How can an antibody grip a site where greasy helical side chains lie beside charged groups and an exposed loop? Covering such a surface displaces water, and any polar group it buries needs a new partner. The target posing this problem is the small subunit of exodeoxyribonuclease 7 from Chloroflexota. All structures and binding effects described here are inferred by computation, not observed.

Target sequence: MTQTNERSPGEEYETLYSRLQQIVEQLETGDLPLALALALYEEGVATAEACQRLLDHAALRVRTLMDGGDQSLAMTETDE

Starting antibody Fv: VH: EVQLVQSGAEVKKPGSSVKVSCKASGGTPGLYLYSWVRQAPGQGLEWMGGIITGTGTINYAQKFQGRVTITADESTSTAYMELSSLRSEDTAVYYCARLDLTKMGSPSWGQGTLVTVSS VL: NFMLTQPHSVSESPGKTVTISCTRSSGKIGRQSLYWYQQRPGSAPTTVIYRFDKRPSGVPDRFSGSIDSSSNSASLTISGLKTEDEADYYCQSSDDITIALVFGGGTKLTVL

The two are predicted to dock like this:
């Protein structure tokens, strides 16, 4: 969650995905006290959710561009 | 690499309080465990307490429960430890250490802060 | 609720190998991460081993860490001893549940 010098969505996604991979690696090692494992799990969930939001936004933009760009965004079809 | 820079040495009277700071120079927001450890002259390392930034989870050693307060300010990448009701036995070097919970690499140590409690 | 026990002191000659032990009083060694710190006189501790056997960047490979389930202990081994290795060494692990840290009592290494 870094907001200095506006990153492109692709760069933000790569940063979050790398963080998520690191969190999973630490949880899989299994050498953490419960309090640390819970903190990592909560951060992992938040990071995965942020990744998903970026992917959803990218998918919507791709559909809009492929339709020739003359349609309004229809958010109701992507709210799942 | 992150450098932990602690506040300067202090001379305090019995019964007073001290607040030591620990700034992560070049640090960024994240999931970190800050631990406060002290060392009395000629003695070993003694854990006082710690805080996880991001979640705010705090734990204090039973010996210091009620006298120690640990906080962190993520906007400045700074952790603090305040010890109240100082006694001469609290004369020690106070260290902070930081572990990046995401990377789980090598913990970093601050340079230490000498606190001398004398009348 | 456990202790980490280290020998009070060890000594060995330059060029030789020394092993410093760290014995856990209850619960199994290896369940929680274990660290080794070096502290030279007048200086802050520095990490020489993290997570049982890993070396931070800049720590020579003559420093190694290991664990032994049968004696419920960890060991720091320093080969090719140099006079600058003379320092206090601490092992550290954590509680199973909380963020509480547990330190060994420290070992003074003398190189002579």

H: and L: mark the antibody's heavy and light chains, each numbered sequentially; target residues have no prefix.

What does H:L101I do in CDR-H3, where leucine rests against L36? The calculation favors this mutant, which becomes the working design. Isoleucine keeps L36 and also reaches L40, so its earlier branch probably fits this hydrophobic helix face better.

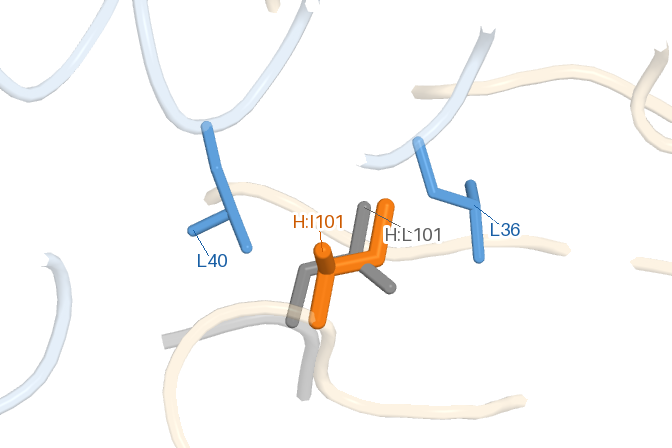
H:L101I beside L36 and L40, with the old side chain gray, the new one orange and target residues blue. The close-ups each come from a single predicted structure, whose polar contacts are dashed; only those that persist from model to model count as bonds in the text.

In CDR-L2, L:R51 hydrogen-bonds to Q26 and forms a salt bridge with D31, so how does L:R51L fare? It is disfavored, and arginine stays. The mutant cannot be modelled reliably, but leucine's inability to make either bond is a likely cause.

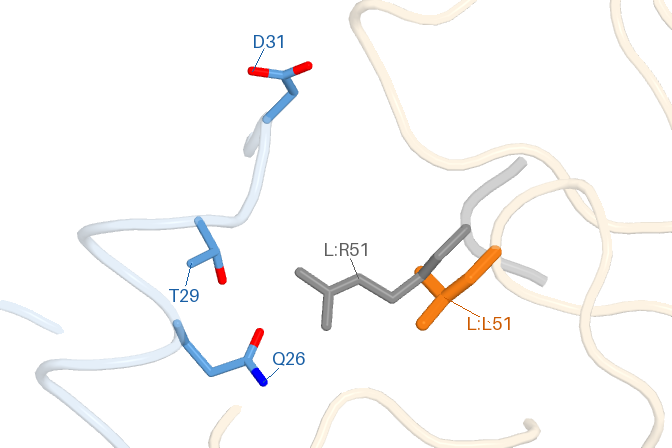
L:R51L with Q26, T29 and D31.

What about L:R31A in CDR-L1, where arginine only grazes G30, D31 and L32? The calculation is indifferent, and the swap is dropped. Alanine grazes the same loop, and although L:I97 loses a backbone hydrogen bond to L34, the long side chain seems dispensable.

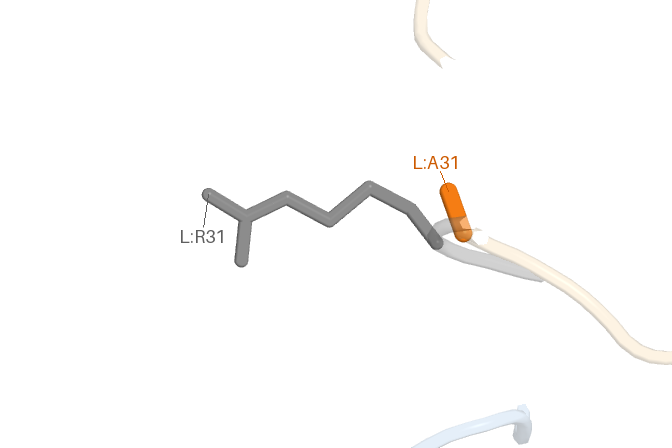
L:R31A, with no target residue close enough to draw.

Does H:I101V matter, given that isoleucine lies against L36 and L40? It is neither favored nor disfavored, so isoleucine remains. Valine reaches both leucines too, suggesting that branching near the backbone counts for more than length.

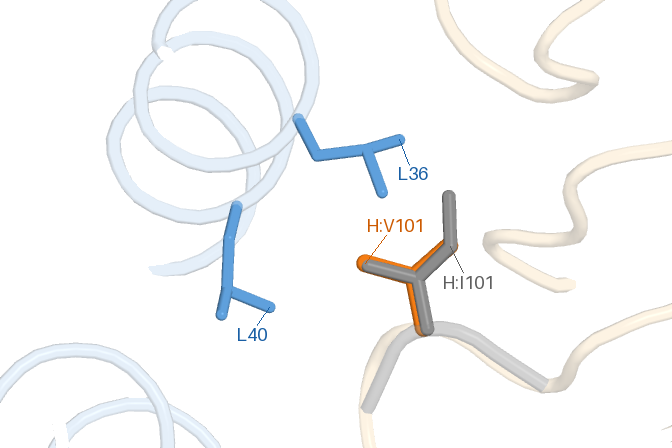
H:I101V with L36 and L40.

What if L:R51D reverses the charge of the arginine bonded to Q26 and D31? The calculation disfavors it, and arginine is kept. No trustworthy structure emerges, though aspartate would be expected to repel D31 and fall short of Q26.

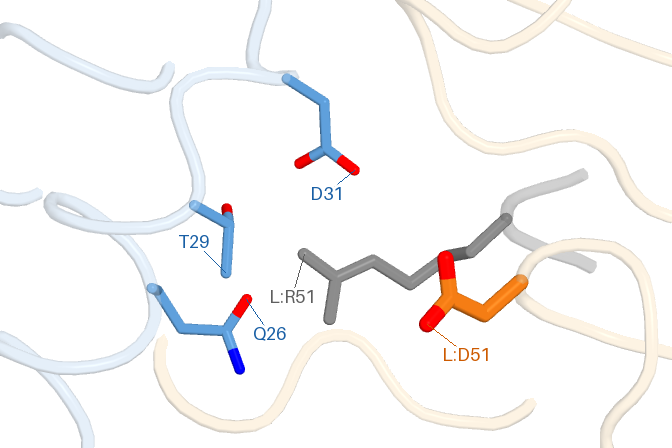
L:R51D with Q26, T29 and D31.

How does L:D96E affect CDR-L3, where aspartate shares a backbone hydrogen bond with L34? The result is about level, and the working design stands. Glutamate preserves both the negative charge and that bond, which uses only main-chain atoms.

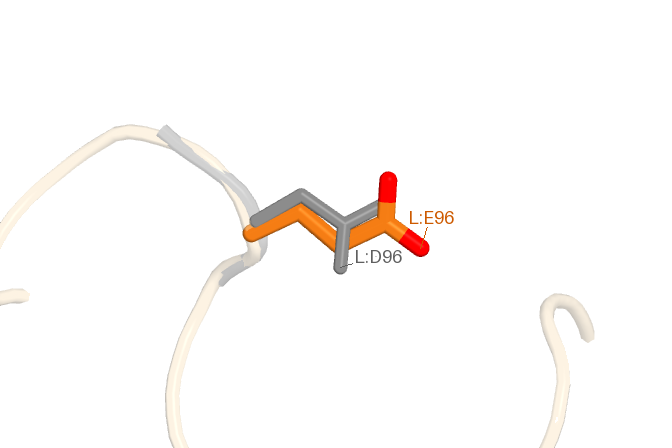
L:D96E, with no target residue in range.

Where does L:R31F lead, replacing the arginine that skims G30, D31 and L32? This mutant is disfavored and set aside. Phenylalanine skims only G30 and D31. Such faint contacts explain little, though a bulky nonpolar ring may suit this edge poorly.

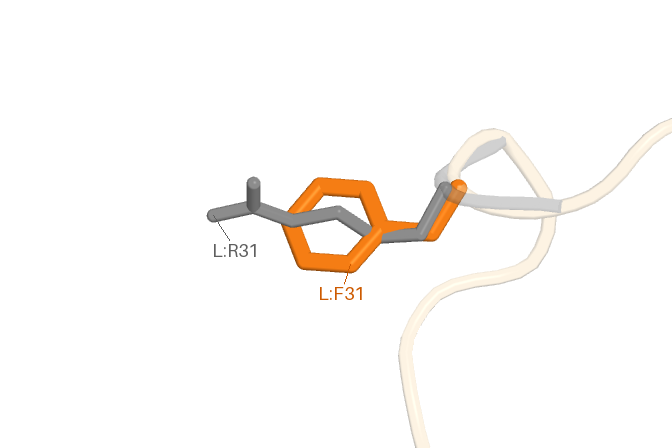
L:R31F, with no target residue near enough to show.

What comes of H:T102V in CDR-H3, where threonine lightly brushes Q22, I23, Q26 and L40? Favored by the calculation, it joins the working design. Valine settles against R19, Q22 and I23, and its backbone and that of H:K103 hydrogen-bond to Q26, while L:I97 loses its packing against L34. Trading a hydroxyl for a methyl probably lets the loop sit closer to the helix.

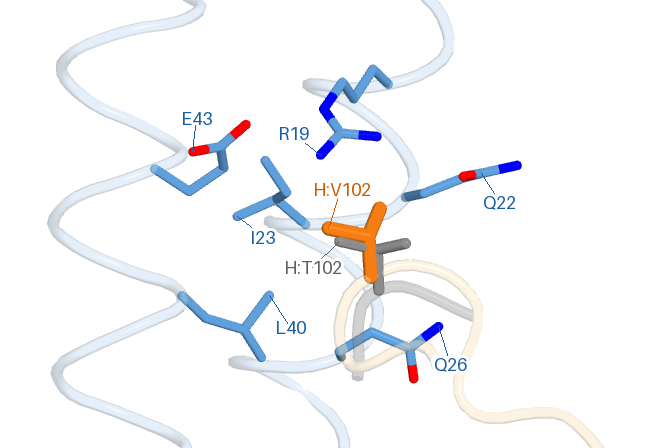
H:T102V with R19, Q22, I23, Q26, L40 and E43.

And L:D96M, at the aspartate whose backbone pairs with L34? The calculation disfavors it, so aspartate stays. The backbone bond survives, but L:Q32 no longer rests on P33. Since glutamate is tolerated, an acidic side chain may help organize these light-chain loops.

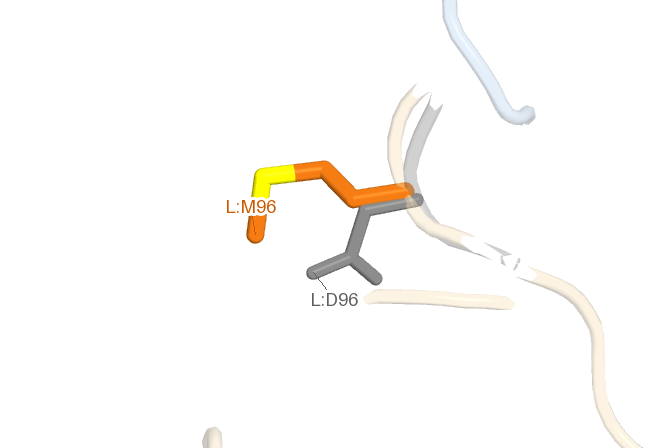
L:D96M, with no target residue close enough to appear.

What happens when H:L31F and H:V102T together replace the CDR-H1 leucine touching A39, L40 and E43 and the valine engaging R19, Q22, I23 and Q26? The pair is strongly disfavored and discarded. Its placement on the target is uncertain. The ring may crowd the helix while threonine undoes the earlier gain, but the share due to phenylalanine is unknown.

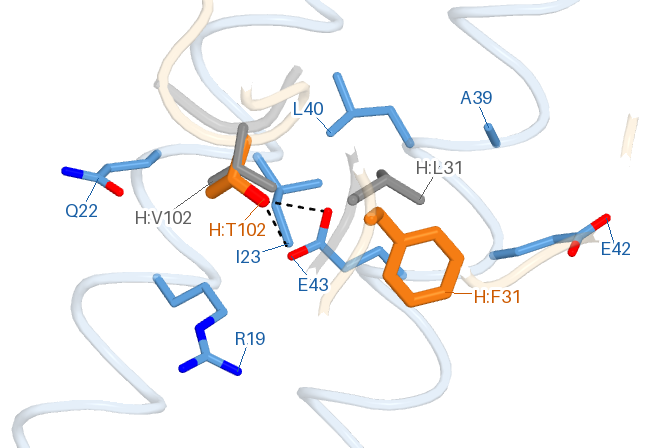
H:L31F and H:V102T with R19, Q22, I23, A39, L40, E42 and E43.

How does H:L31I alone compare, at that same leucine against A39, L40 and E43? It is disfavored, leaving leucine in place. Isoleucine retains only E43, and H:V102 loses its contact with Q22. Leucine's more distant branch apparently gives the reach needed here.

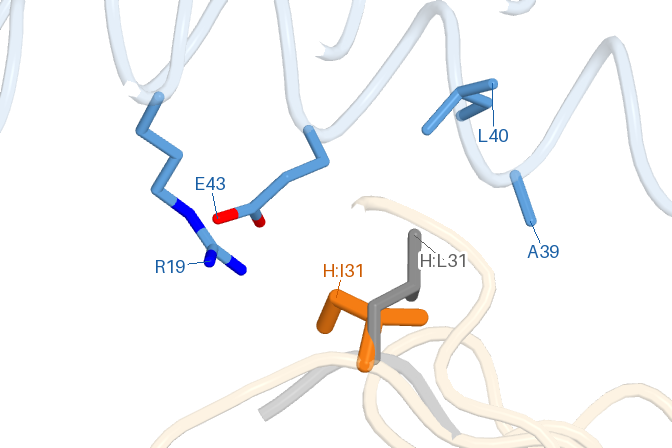
H:L31I with R19, A39, L40 and E43.

In CDR-L3, L:I99 makes glancing contact with A35 and L36, so what does L:I99W bring? The calculation strongly disfavors it, and isoleucine stays. Tryptophan presses against P33 and L36, but H:I52 loses A39. The large ring may shift the whole Fv, buying local contact at a cost elsewhere.

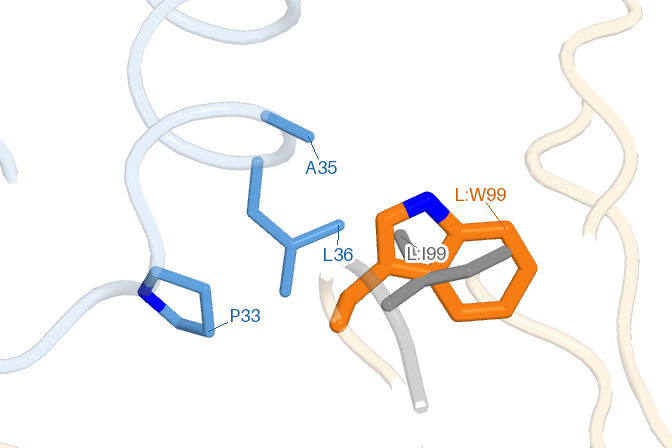
L:I99W with P33, A35 and L36.

What follows from H:V102I, where valine meets R19, Q22 and I23 and bonds to Q26 through its backbone? The calculation has no clear preference, and valine is retained. Isoleucine makes the same contacts, so its extra carbon seems to add little.

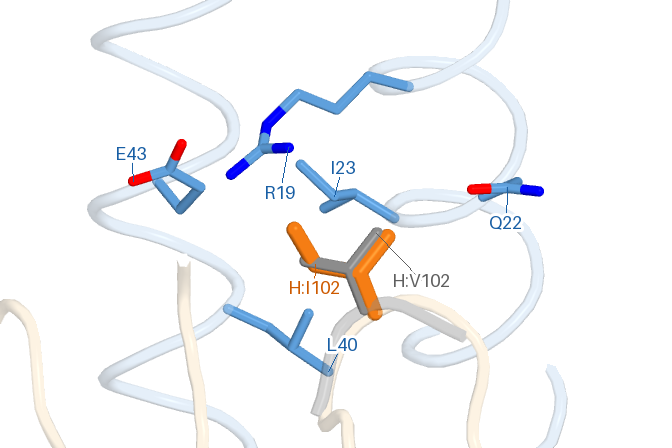
H:V102I with R19, Q22, I23, L40 and E43.

What if L:D96M accompanies L:T98L, changing both the backbone partner of L34 and a CDR-L3 threonine that grazes P33 and A35? This mutant is heavily disfavored, and neither swap is kept. Those contacts persist and L:I97 regains packing against L34, so the interface does not explain the result. Methionine alone is less damaging, which suggests that leucine adds to the penalty.

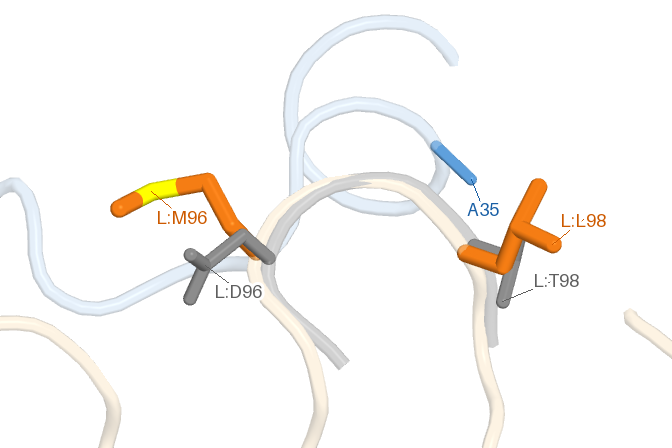
L:D96M and L:T98L with A35.

Does H:K103N alter things in CDR-H3, where lysine's backbone hydrogen-bonds to Q26? It comes out about even and is not adopted. Asparagine bonds to Q22 instead, while H:V102 loses its contact there, so gains and losses may cancel.

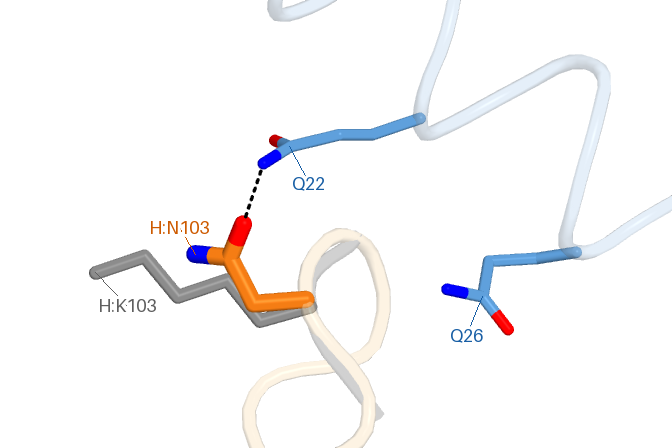
H:K103N with Q22 and Q26.

How about H:G54K with H:K103Y, replacing a CDR-H2 glycine that has no lasting target contact and the lysine whose backbone bonds to Q26? The calculation favors the pair, and both enter the working design. H:K54 lies along E43 and forms a salt bridge with it, despite the like charge of R19 nearby. H:Y103 leans on Q22, giving up the Q26 bond. Either new contact could account for the gain, since neither swap is tested alone.

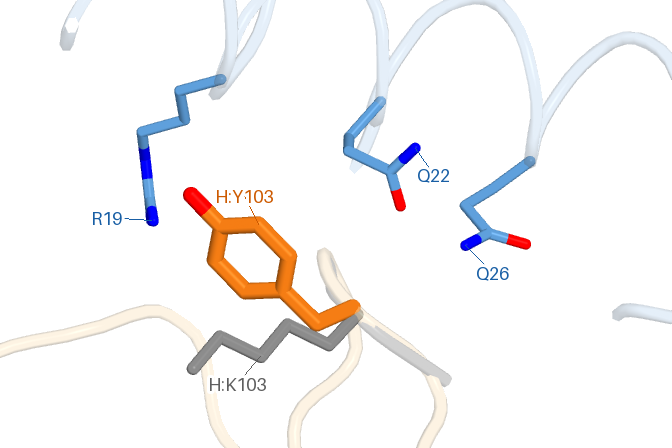
H:K103Y with R19, Q22 and Q26.

What does L:R31S do, where arginine now just brushes G30 and D31? The outcome is essentially unchanged, and arginine remains. Serine brushes the same residues, and L:S94 gains contact with P33. As with alanine, a small side chain appears sufficient.

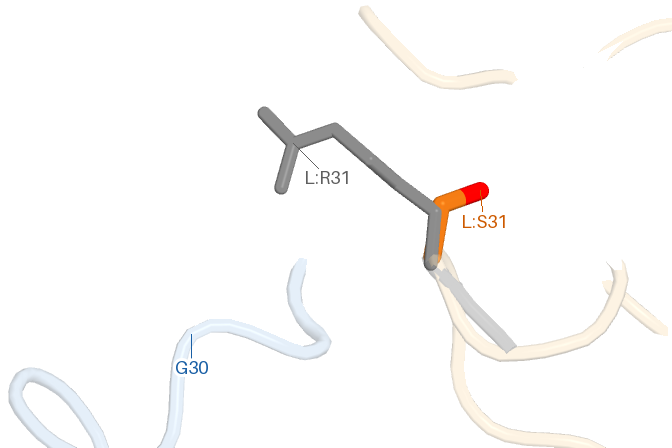
L:R31S with G30.

Which design comes out best overall? It carries H:G54K, H:L101I, H:T102V and H:K103Y. The calculation strongly favors it over the start, with moderate confidence in its predicted interface.

Its sequence: VH: EVQLVQSGAEVKKPGSSVKVSCKASGGTPGLYLYSWVRQAPGQGLEWMGGIITKTGTINYAQKFQGRVTITADESTSTAYMELSSLRSEDTAVYYCARLDIVYMGSPSWGQGTLVTVSS VL: NFMLTQPHSVSESPGKTVTISCTRSSGKIGRQSLYWYQQRPGSAPTTVIYRFDKRPSGVPDRFSGSIDSSSNSASLTISGLKTEDEADYYCQSSDDITIALVFGGGTKLTVL

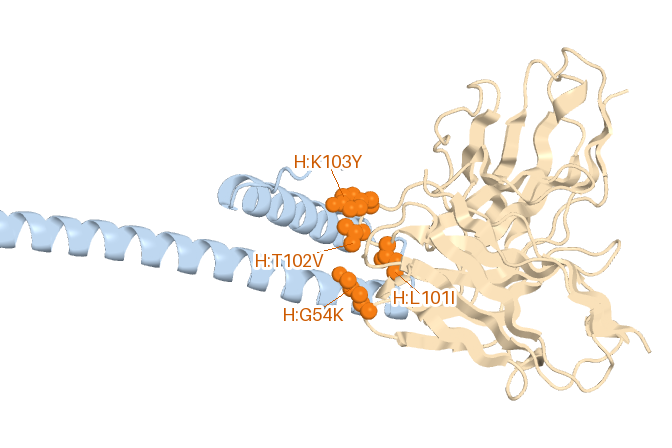
The final complex, with the target pale blue, the binder pale orange and side chains that differ from the start as orange spheres.

What, then, does this target want from a binder? The predictions favor well-fitted aliphatic side chains on its helices: isoleucine or valine at H:101 against L36 and L40, either of them at H:102 against R19, Q22 and I23, and leucine at H:31 across A39, L40 and E43. H:L33, H:I52 and L:I99 also surround L36, and H:M104 covers Q26 and L32. Lysine at H:54 and tyrosine at H:103 are favored as a pair.

Around the target's loop, they favor polar recognition: arginine at L:51 for Q26 and D31, an acidic residue at L:96, and backbone hydrogen bonds from L:S33, L:D96 and L:I97. They disfavor leucine or aspartate at L:51, large aromatic rings at L:31 and L:99, isoleucine at H:31, and methionine at L:96, especially alongside leucine at L:98.